# Reading a minibinder interface, edit by edit

The target is a tail assembly chaperone.

Target sequence: MAFDIVEKNKDITFPYEWVDFPSGGKFKVNGIMQPEFQRALEIFNQETAAEAADLNLISNDRIENRNDKFAYAVGVFLVNDWKGIELSDGTLLEYTRENVEKIFCKSAQKTQLIDFVIQEATRIQTESLKAANALLGKSSASTSGQSSAQKKKRTTSAKSK

Starting binder sequence: SAQAAQDAKEILAMEDMSEEDKKGHISAHFDIAGKFSRQMAEVLQNDPSQEEANDQLIAIMEQALKEMRESFRYYLSQ

The two are predicted to dock like this:
């Protein structure tokens, strides 16, 4: 008995783009359906629901902790790399989890950055799904070859469209 | 594009937000993302055709972008 290990490279299953941040630098952003990001949101949703069920859990400290977890997930799962990111003293930051925490959780620009990445990730994913649908619709409409059996129904794309 | 230029302008304008508004804005984005993540999971659980799944997911994400931009403008106007 032999098993054939199928290595579908994971990183090619999700759309990404290098995008320009408005104030400078570039980020490699994944589509928002990135599985680890979606799993993080699911976990955070479960934690938030449990906190809402406990009358004493809602506090400023819990909101900030939740926001930091969210921000970190954005920087780690929706971003894979960056270029041209500097501290105010000109120090060039490498893309590392430590530096993700510095700029996504602890920088003055974190709100702008989180917002930018989420909007771009959503756009990137939406455009990828639209492109996939165009191929599916084109394939369905163009399966005019199937219409040999056209005989079965005029169906060559004939479906109304 | 005009939308990209407008998005960039709004992102740069966030420098003027108070720290309290910035916290509210991040929290609103988390809530929006969580809501739409659950909606997307529901679409996939219903096992629709691939084209129908994609259509529903596109609609969910376009609504998410709309809500995120509205949240932006709310917090920028504070």
């Amino acid at each position: 008995m032999a098993f054939d290990i199928v290595e579908k490279n994971k990183d090619i299953t999700f759309p990404y783009e290098w995008v320009d941040f408005p104030s400078g630098g570039k980020f490699k952003v994944n589509g928002i359906m990135q599985p680890e990001f979606q799993r993080a949101l699911e976990i955070f949703n479960q934690e938030t629901a449990a906190e809402a069920a406990d009358l004493n859990l809602i506090s400023n400290d819990r909101i900030e902790n939740r926001n930091d977890k969210f921000a970190y997930a954005v920087g780690v799962f929706l971003v894979n790399d960056w270029k041209g990111i500097e501290l105010s003293d000109g120090t060039l930051l490498e893309y590392t989890r430590e530096n993700v925490e510095k700029i996504f959780c602890k920088s003055a620009q974190k709100t702008q950055l989180i917002d930018f990445v989420i909007q771009e990730a959503t756009r990137i994913q939406t455009e990828s799904l639209k492109a996939a649908n165009a191929l599916l619709g084109k394939s369905s409409a163009s399966t005019s070859g199937q219409s040999s059996a056209q005989k079965k129904k005029r169906t060559t794309s004939a479906k109304s469209k | 594009s005009a939308q990209a230029a407008q998005d960039a302008k709004e992102i740069l304008a966030m420098e003027d937000m108070s720290e309290e508004d910035k916290k509210g804005h991040i929290s609103a984005h988390f809530d929006i993302a969580g809501k739409f993540s659950r909606q997307m999971a529901e679409v996939l659980q219903n096992d629709p055709s691939q084209e129908e799944a994609n259509d529903q997911l596109i609609a969910i994400m376009e609504q998410a972008l709309k809500e995120m931009r509205e949240s932006f403008r709310y917090y920028l106007s504070q």

All structures and changes in binding described here are computed predictions, not measurements.

## Lys23Glu

What happens when Lys23Glu reverses a charge in the binder's second helix? It is predicted to boost binding over the starting design, and this variant becomes the reference, the best design so far.

Binder Lys23 forms a salt bridge with target Glu64. Glutamate pairs with target Lys110 instead, keeps the backbone hydrogen bond to target Asn67 and also bonds to it through the side chain. This fuller polar network may explain the gain, though contacts on the binder's first helix shift too.

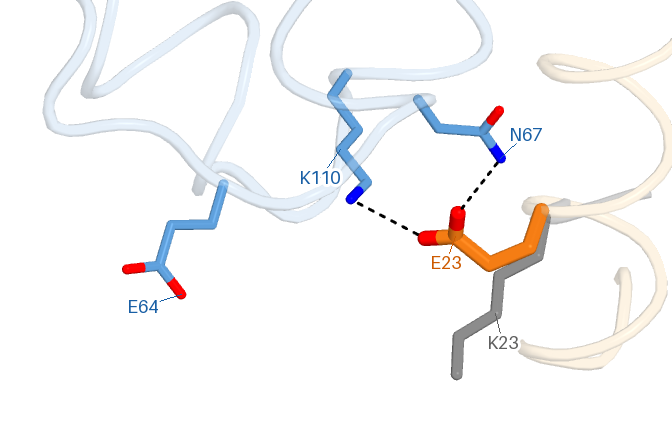
Lys23Glu is shown with the old side chain in gray, the new one in orange, and target Glu64, Asn67 and Lys110 in blue. Throughout, dashed lines are the polar contacts of just the one model drawn; a bond that most other predictions lack is treated as absent in the text.

## Ser27Arg

How does Ser27Arg fare, one turn along the same helix? Predicted binding diminishes, so the reference stands. Serine hydrogen-bonds to target Arg66, whereas arginine puts a positive charge beside it, making repulsion a likely cause.

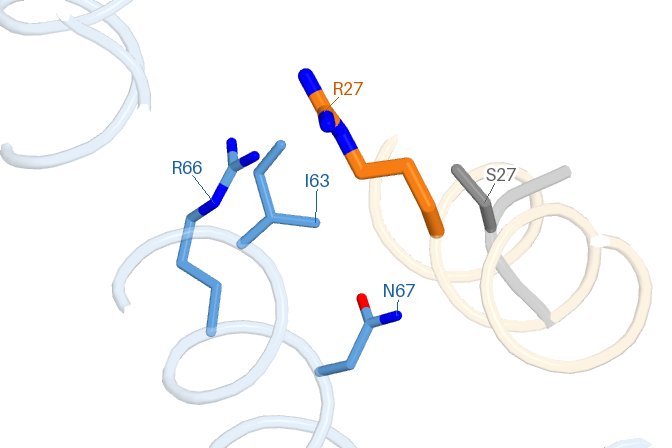
Ser27Arg is shown with target Ile63, Arg66 and Asn67.

## His29Leu

What does His29Leu do by making a second-helix position nonpolar? It boosts predicted binding and is carried into the reference.

Histidine touches target Phe70, Asp115 and Ile118, with a hydrogen bond to Asp115. Leucine rests against Phe70 and Asp115 without that bond. The contacts alone do not explain the gain, but leucine may be easier to bury beside an aromatic ring.

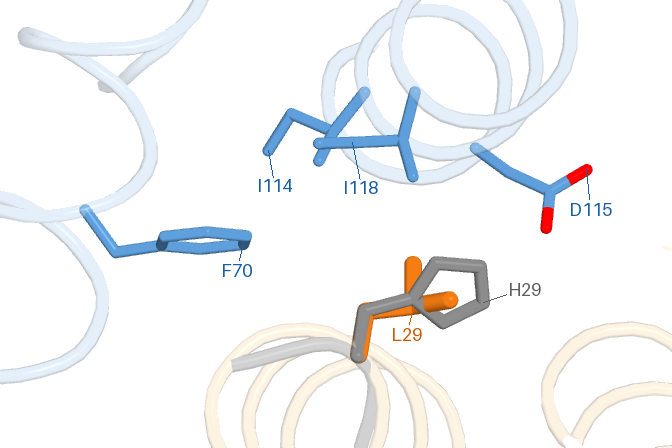
His29Leu appears among target Phe70, Ile114, Asp115 and Ile118.

## Gln50Val

Does Gln50Val, in the binder's third helix, make a difference? Computed binding stays about level, and the edit is set aside. Valine keeps the contact with target Leu136 but loses a hydrogen bond to the backbone of target Asp11, which seems to contribute little.

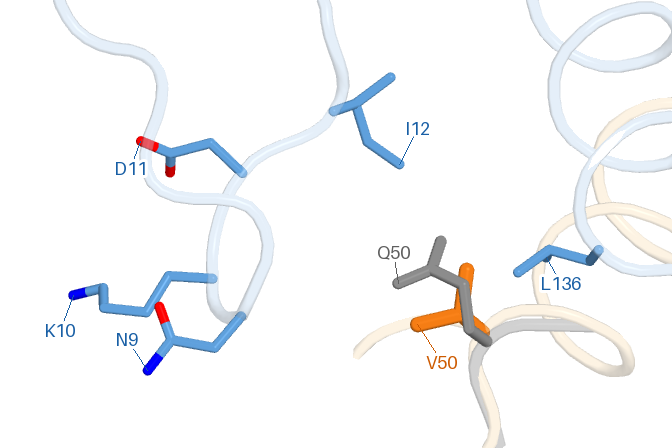
Gln50Val is drawn with target Asp11, Leu136 and nearby residues.

## Asn54Phe

What follows when Asn54Phe puts an aromatic ring on the third helix? Binding is predicted to diminish sharply, and the reference keeps asparagine.

Binder Asn54 lies against target Asn133 and hydrogen-bonds to it. The variant cannot be placed reliably on the target, so its contacts are unknown. The lost bond, the ring's bulk or both could be responsible.

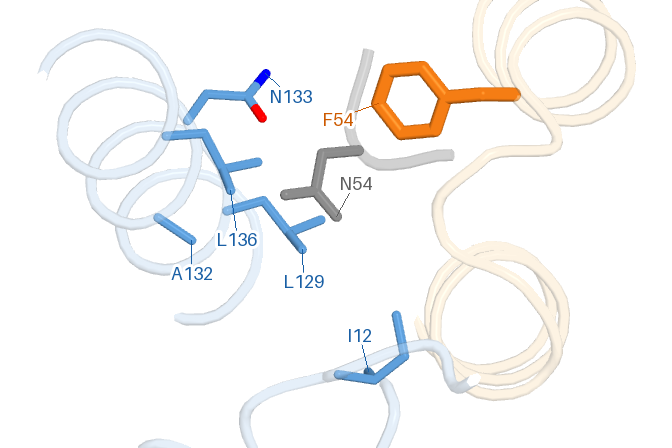
Asn54Phe is laid onto the reference's pose, near target Leu129, Ala132, Asn133 and Leu136.

## Met61Glu

How does the third helix take the new charge of Met61Glu? Predicted binding hardly moves, and methionine stays.

Methionine touches target Ile32, Met33, Thr122, Gln125 and Leu129. Glutamate retains Thr122 and Gln125 and hydrogen-bonds to the side chain and backbone of target Thr126. The polar gains plausibly offset the hydrophobic losses.

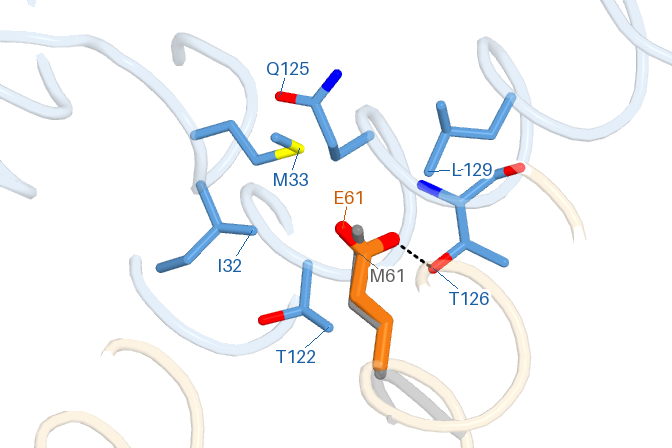
Met61Glu is shown with target Ile32, Met33, Thr122, Gln125, Thr126 and Leu129.

## Ala33Gln

What comes of lengthening a second-helix side chain with Ala33Gln? Modelled binding is much the same, so the reference holds. Both residues meet target Leu41 and Phe70, and glutamine also reaches Ile118. Any benefit may be cancelled by placing an amide among nonpolar groups, or by binder Asp7 now lying near the like charge of target Glu120.

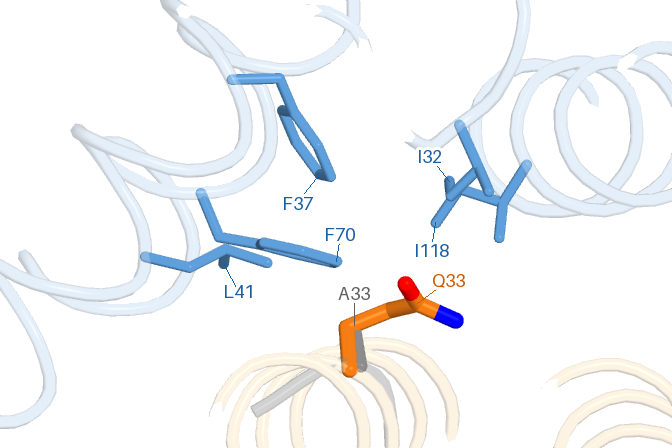
Ala33Gln appears with target residues including Leu41, Phe70 and Ile118.

## Gly34Leu

Does it matter if Gly34Leu adds a side chain to the second helix? No appreciable change in binding is predicted, and glycine remains. Glycine only grazes target Leu41 and Asn45. Leucine settles against both, while its backbone and binder Arg38 hydrogen-bond to Asn45, yet the added contact brings no evident reward.

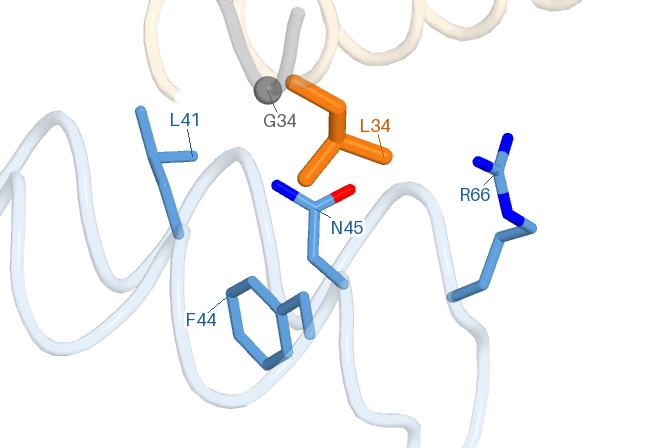
Gly34Leu is drawn beside target Leu41, Phe44, Asn45 and Arg66.

## Ile11Asn/Gly34Thr

What about Ile11Asn/Gly34Thr, which puts polar groups on the first and second helices? The pair leaves predicted binding about even and is not kept.

Asparagine meets target Pro22 and Gln112, as isoleucine does. Threonine makes firmer contact with target Asn45 than glycine, while binder Ala33 loses target Leu41. The effects of the two edits cannot be separated.

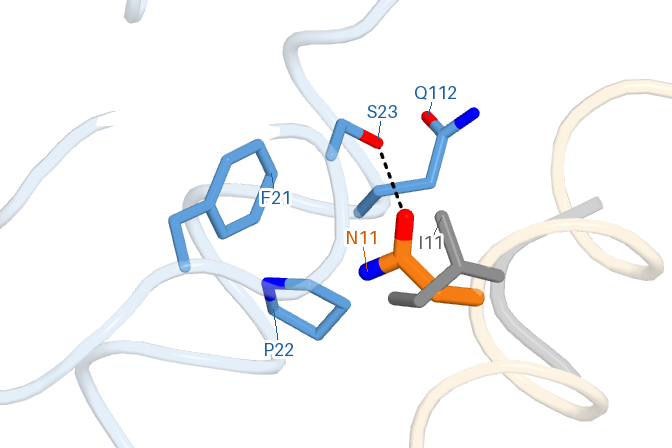
Ile11Asn is shown with target Phe21, Pro22, Ser23 and Gln112.

## Arg38Pro

How does the second helix respond to Arg38Pro? Computed binding is essentially unchanged, and the reference stays. Either residue only brushes target Asn45, so there is little contact to lose. Proline usually strains a helix, but no such cost shows in this outcome.

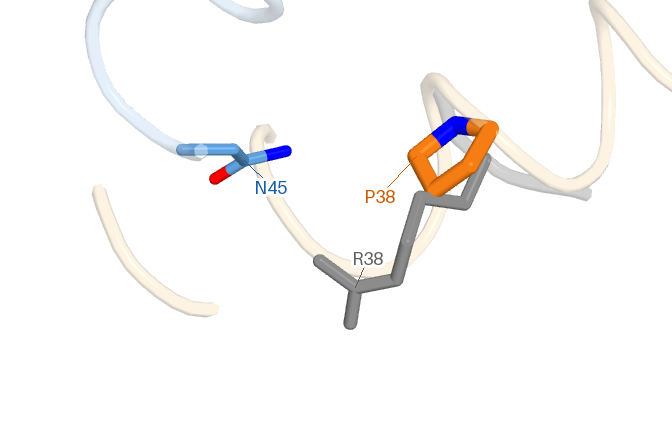
Arg38Pro appears beside target Asn45.

## Ser27Gly

What if Ser27Gly removes a second-helix side chain altogether? Predicted binding holds steady, and serine is retained. Glycine gives up the hydrogen bond to target Arg66 and merely skims Arg66 and Asn67. This suggests that Ser27Arg suffers from added charge or bulk more than from the missing bond.

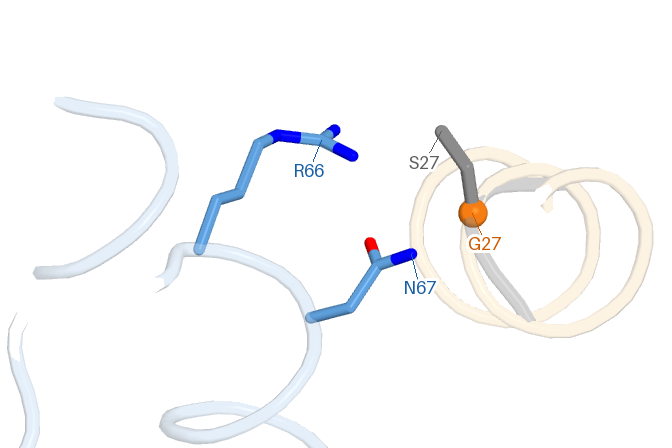
Ser27Gly is drawn with target Arg66 and Asn67.

## Gly34Gln

Does a long amide on the second helix, Gly34Gln, change things? Binding is expected to stay about the same, so the edit is dropped. Where glycine makes scant contact, glutamine leans on target Leu41 and hydrogen-bonds to its backbone and to target Asn45. The position appears permissive, with little preference among the residues tried.

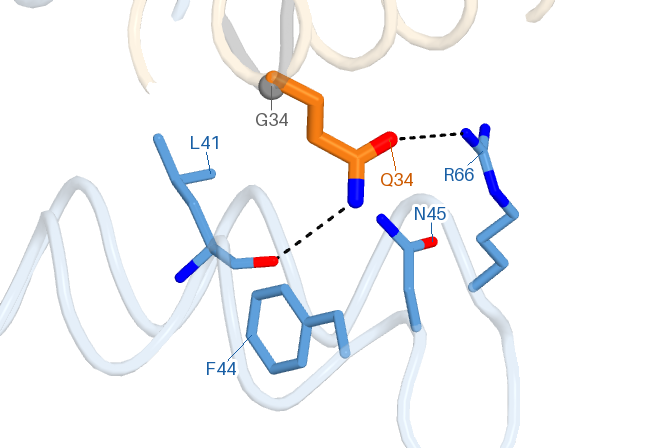
Gly34Gln is shown near target Leu41, Phe44, Asn45 and Arg66.

## Asp31Glu

What is the effect of Asp31Glu, which lengthens a second-helix acid by one carbon? It is roughly neutral for predicted binding, and aspartate stays. Aspartate forms a salt bridge with target Arg66, while glutamate finds no lasting partner. That bridge therefore seems dispensable.

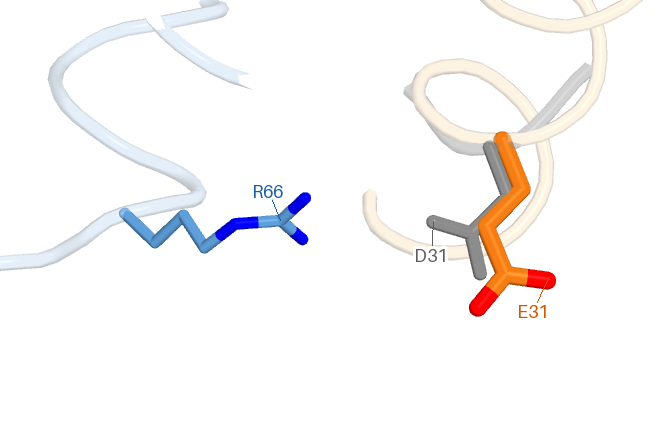
Asp31Glu appears with target Arg66.

## Phe36Met/Phe72Arg

What happens when Phe36Met/Phe72Arg replaces aromatic rings on the second and third helices? Together the edits are predicted to boost binding, and both enter the reference.

Neither phenylalanine engages the target consistently. Methionine now reaches target Ile32, and arginine makes a salt bridge with target Asp115 and a hydrogen bond with Gln119. Each suits its partners chemically, but neither can be credited alone. Elsewhere, binder Leu12 and His25 gain contacts while binder Ala33 and Met61 lose some.

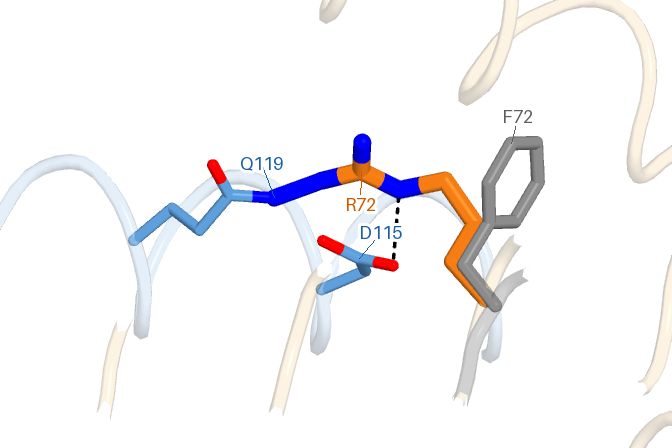
Phe72Arg is drawn with target Asp115 and Gln119.

## Ser37Asn

How does trading a hydroxyl for an amide, Ser37Asn, play out on the second helix? Modelled binding scarcely shifts, leaving the reference in place.

Both residues touch target Leu41 and hydrogen-bond to target Gln38. Asparagine adds bonds to the Gln38 backbone and target Asn45, while binder Phe30 loses Leu41 and binder Ala33 regains it. The new bonds may only repay the cost of shedding water.

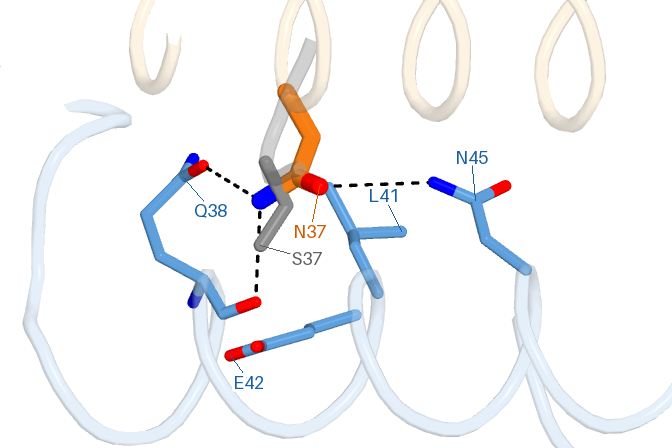
Ser37Asn is shown among target Gln38, Leu41, Glu42 and Asn45.

## Leu12Ile/Leu29Pro

Where does Leu12Ile/Leu29Pro, on the first and second helices, leave the design? The pair diminishes predicted binding, and both leucines stay.

Isoleucine keeps target Pro22 but loses Ser23. Proline keeps target Phe70 and exchanges Asp115 for Ile114 and Ile118, while binder Glu23 loses its hydrogen bonds to target Asn67. Proline may distort this closely engaged stretch of helix, although the variant does not isolate it.

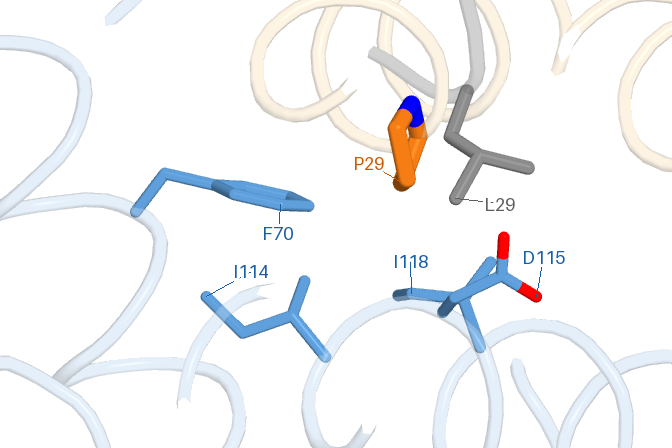
Leu29Pro appears with target Phe70, Ile114, Asp115 and Ile118.

## Asp7Asn/Leu65Ala

What results when Asp7Asn/Leu65Ala removes a first-helix charge and trims a third-helix side chain? Predicted binding is little altered, and neither edit is adopted.

Binder position 7 loses its contact with target Gln119. Alanine gives up leucine's packing against target Gln119 and Thr122 but bonds to Gln119 through its backbone, while binder Arg72 loses its bond there. New contacts from binder Ile11 to target Pro22 and binder Lys22 to target Ala108 may compensate.

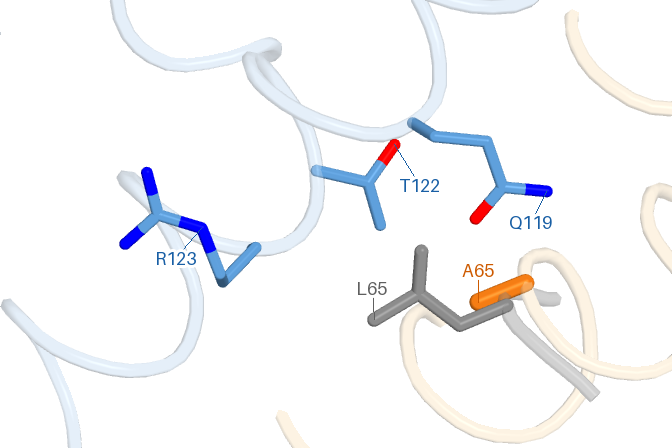
Leu65Ala is drawn with target Gln119, Thr122 and Arg123.

## Lys23Glu/His29Leu/Phe36Met/Phe72Arg

The best design overall carries Lys23Glu/His29Leu/Phe36Met/Phe72Arg. These edits are predicted to boost binding greatly over the start, and the interface is modelled with confidence.

Final binder sequence: SAQAAQDAKEILAMEDMSEEDKEGHISALFDIAGKMSRQMAEVLQNDPSQEEANDQLIAIMEQALKEMRESRRYYLSQ

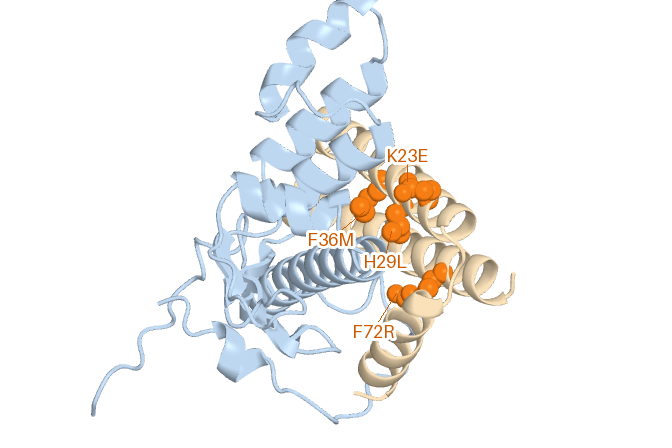
The whole complex shows the target in pale blue and the binder in pale orange, with the side chains of Lys23Glu/His29Leu/Phe36Met/Phe72Arg as orange spheres.

So what does this target want from a binder? The predictions favor an acid at binder position 23, facing target Lys110 and Asn67, and leucine at 29, against target Phe70. As a pair, they favor methionine at 36 by target Ile32 and arginine at 72 by target Asp115 and Gln119. They also favor keeping the small amide of binder Asn54 opposite target Asn133.

Binder Ile26, Phe30, Met40, Leu57 and Ile58 supply much of the modelled nonpolar contact, though no variant tests them. Extra contacts at binder positions 33, 34 and 37 bring no clear benefit. The predictions argue most strongly against a bulky ring at 54, and also against a positive charge at 27 beside target Arg66 and, less certainly, proline at 29.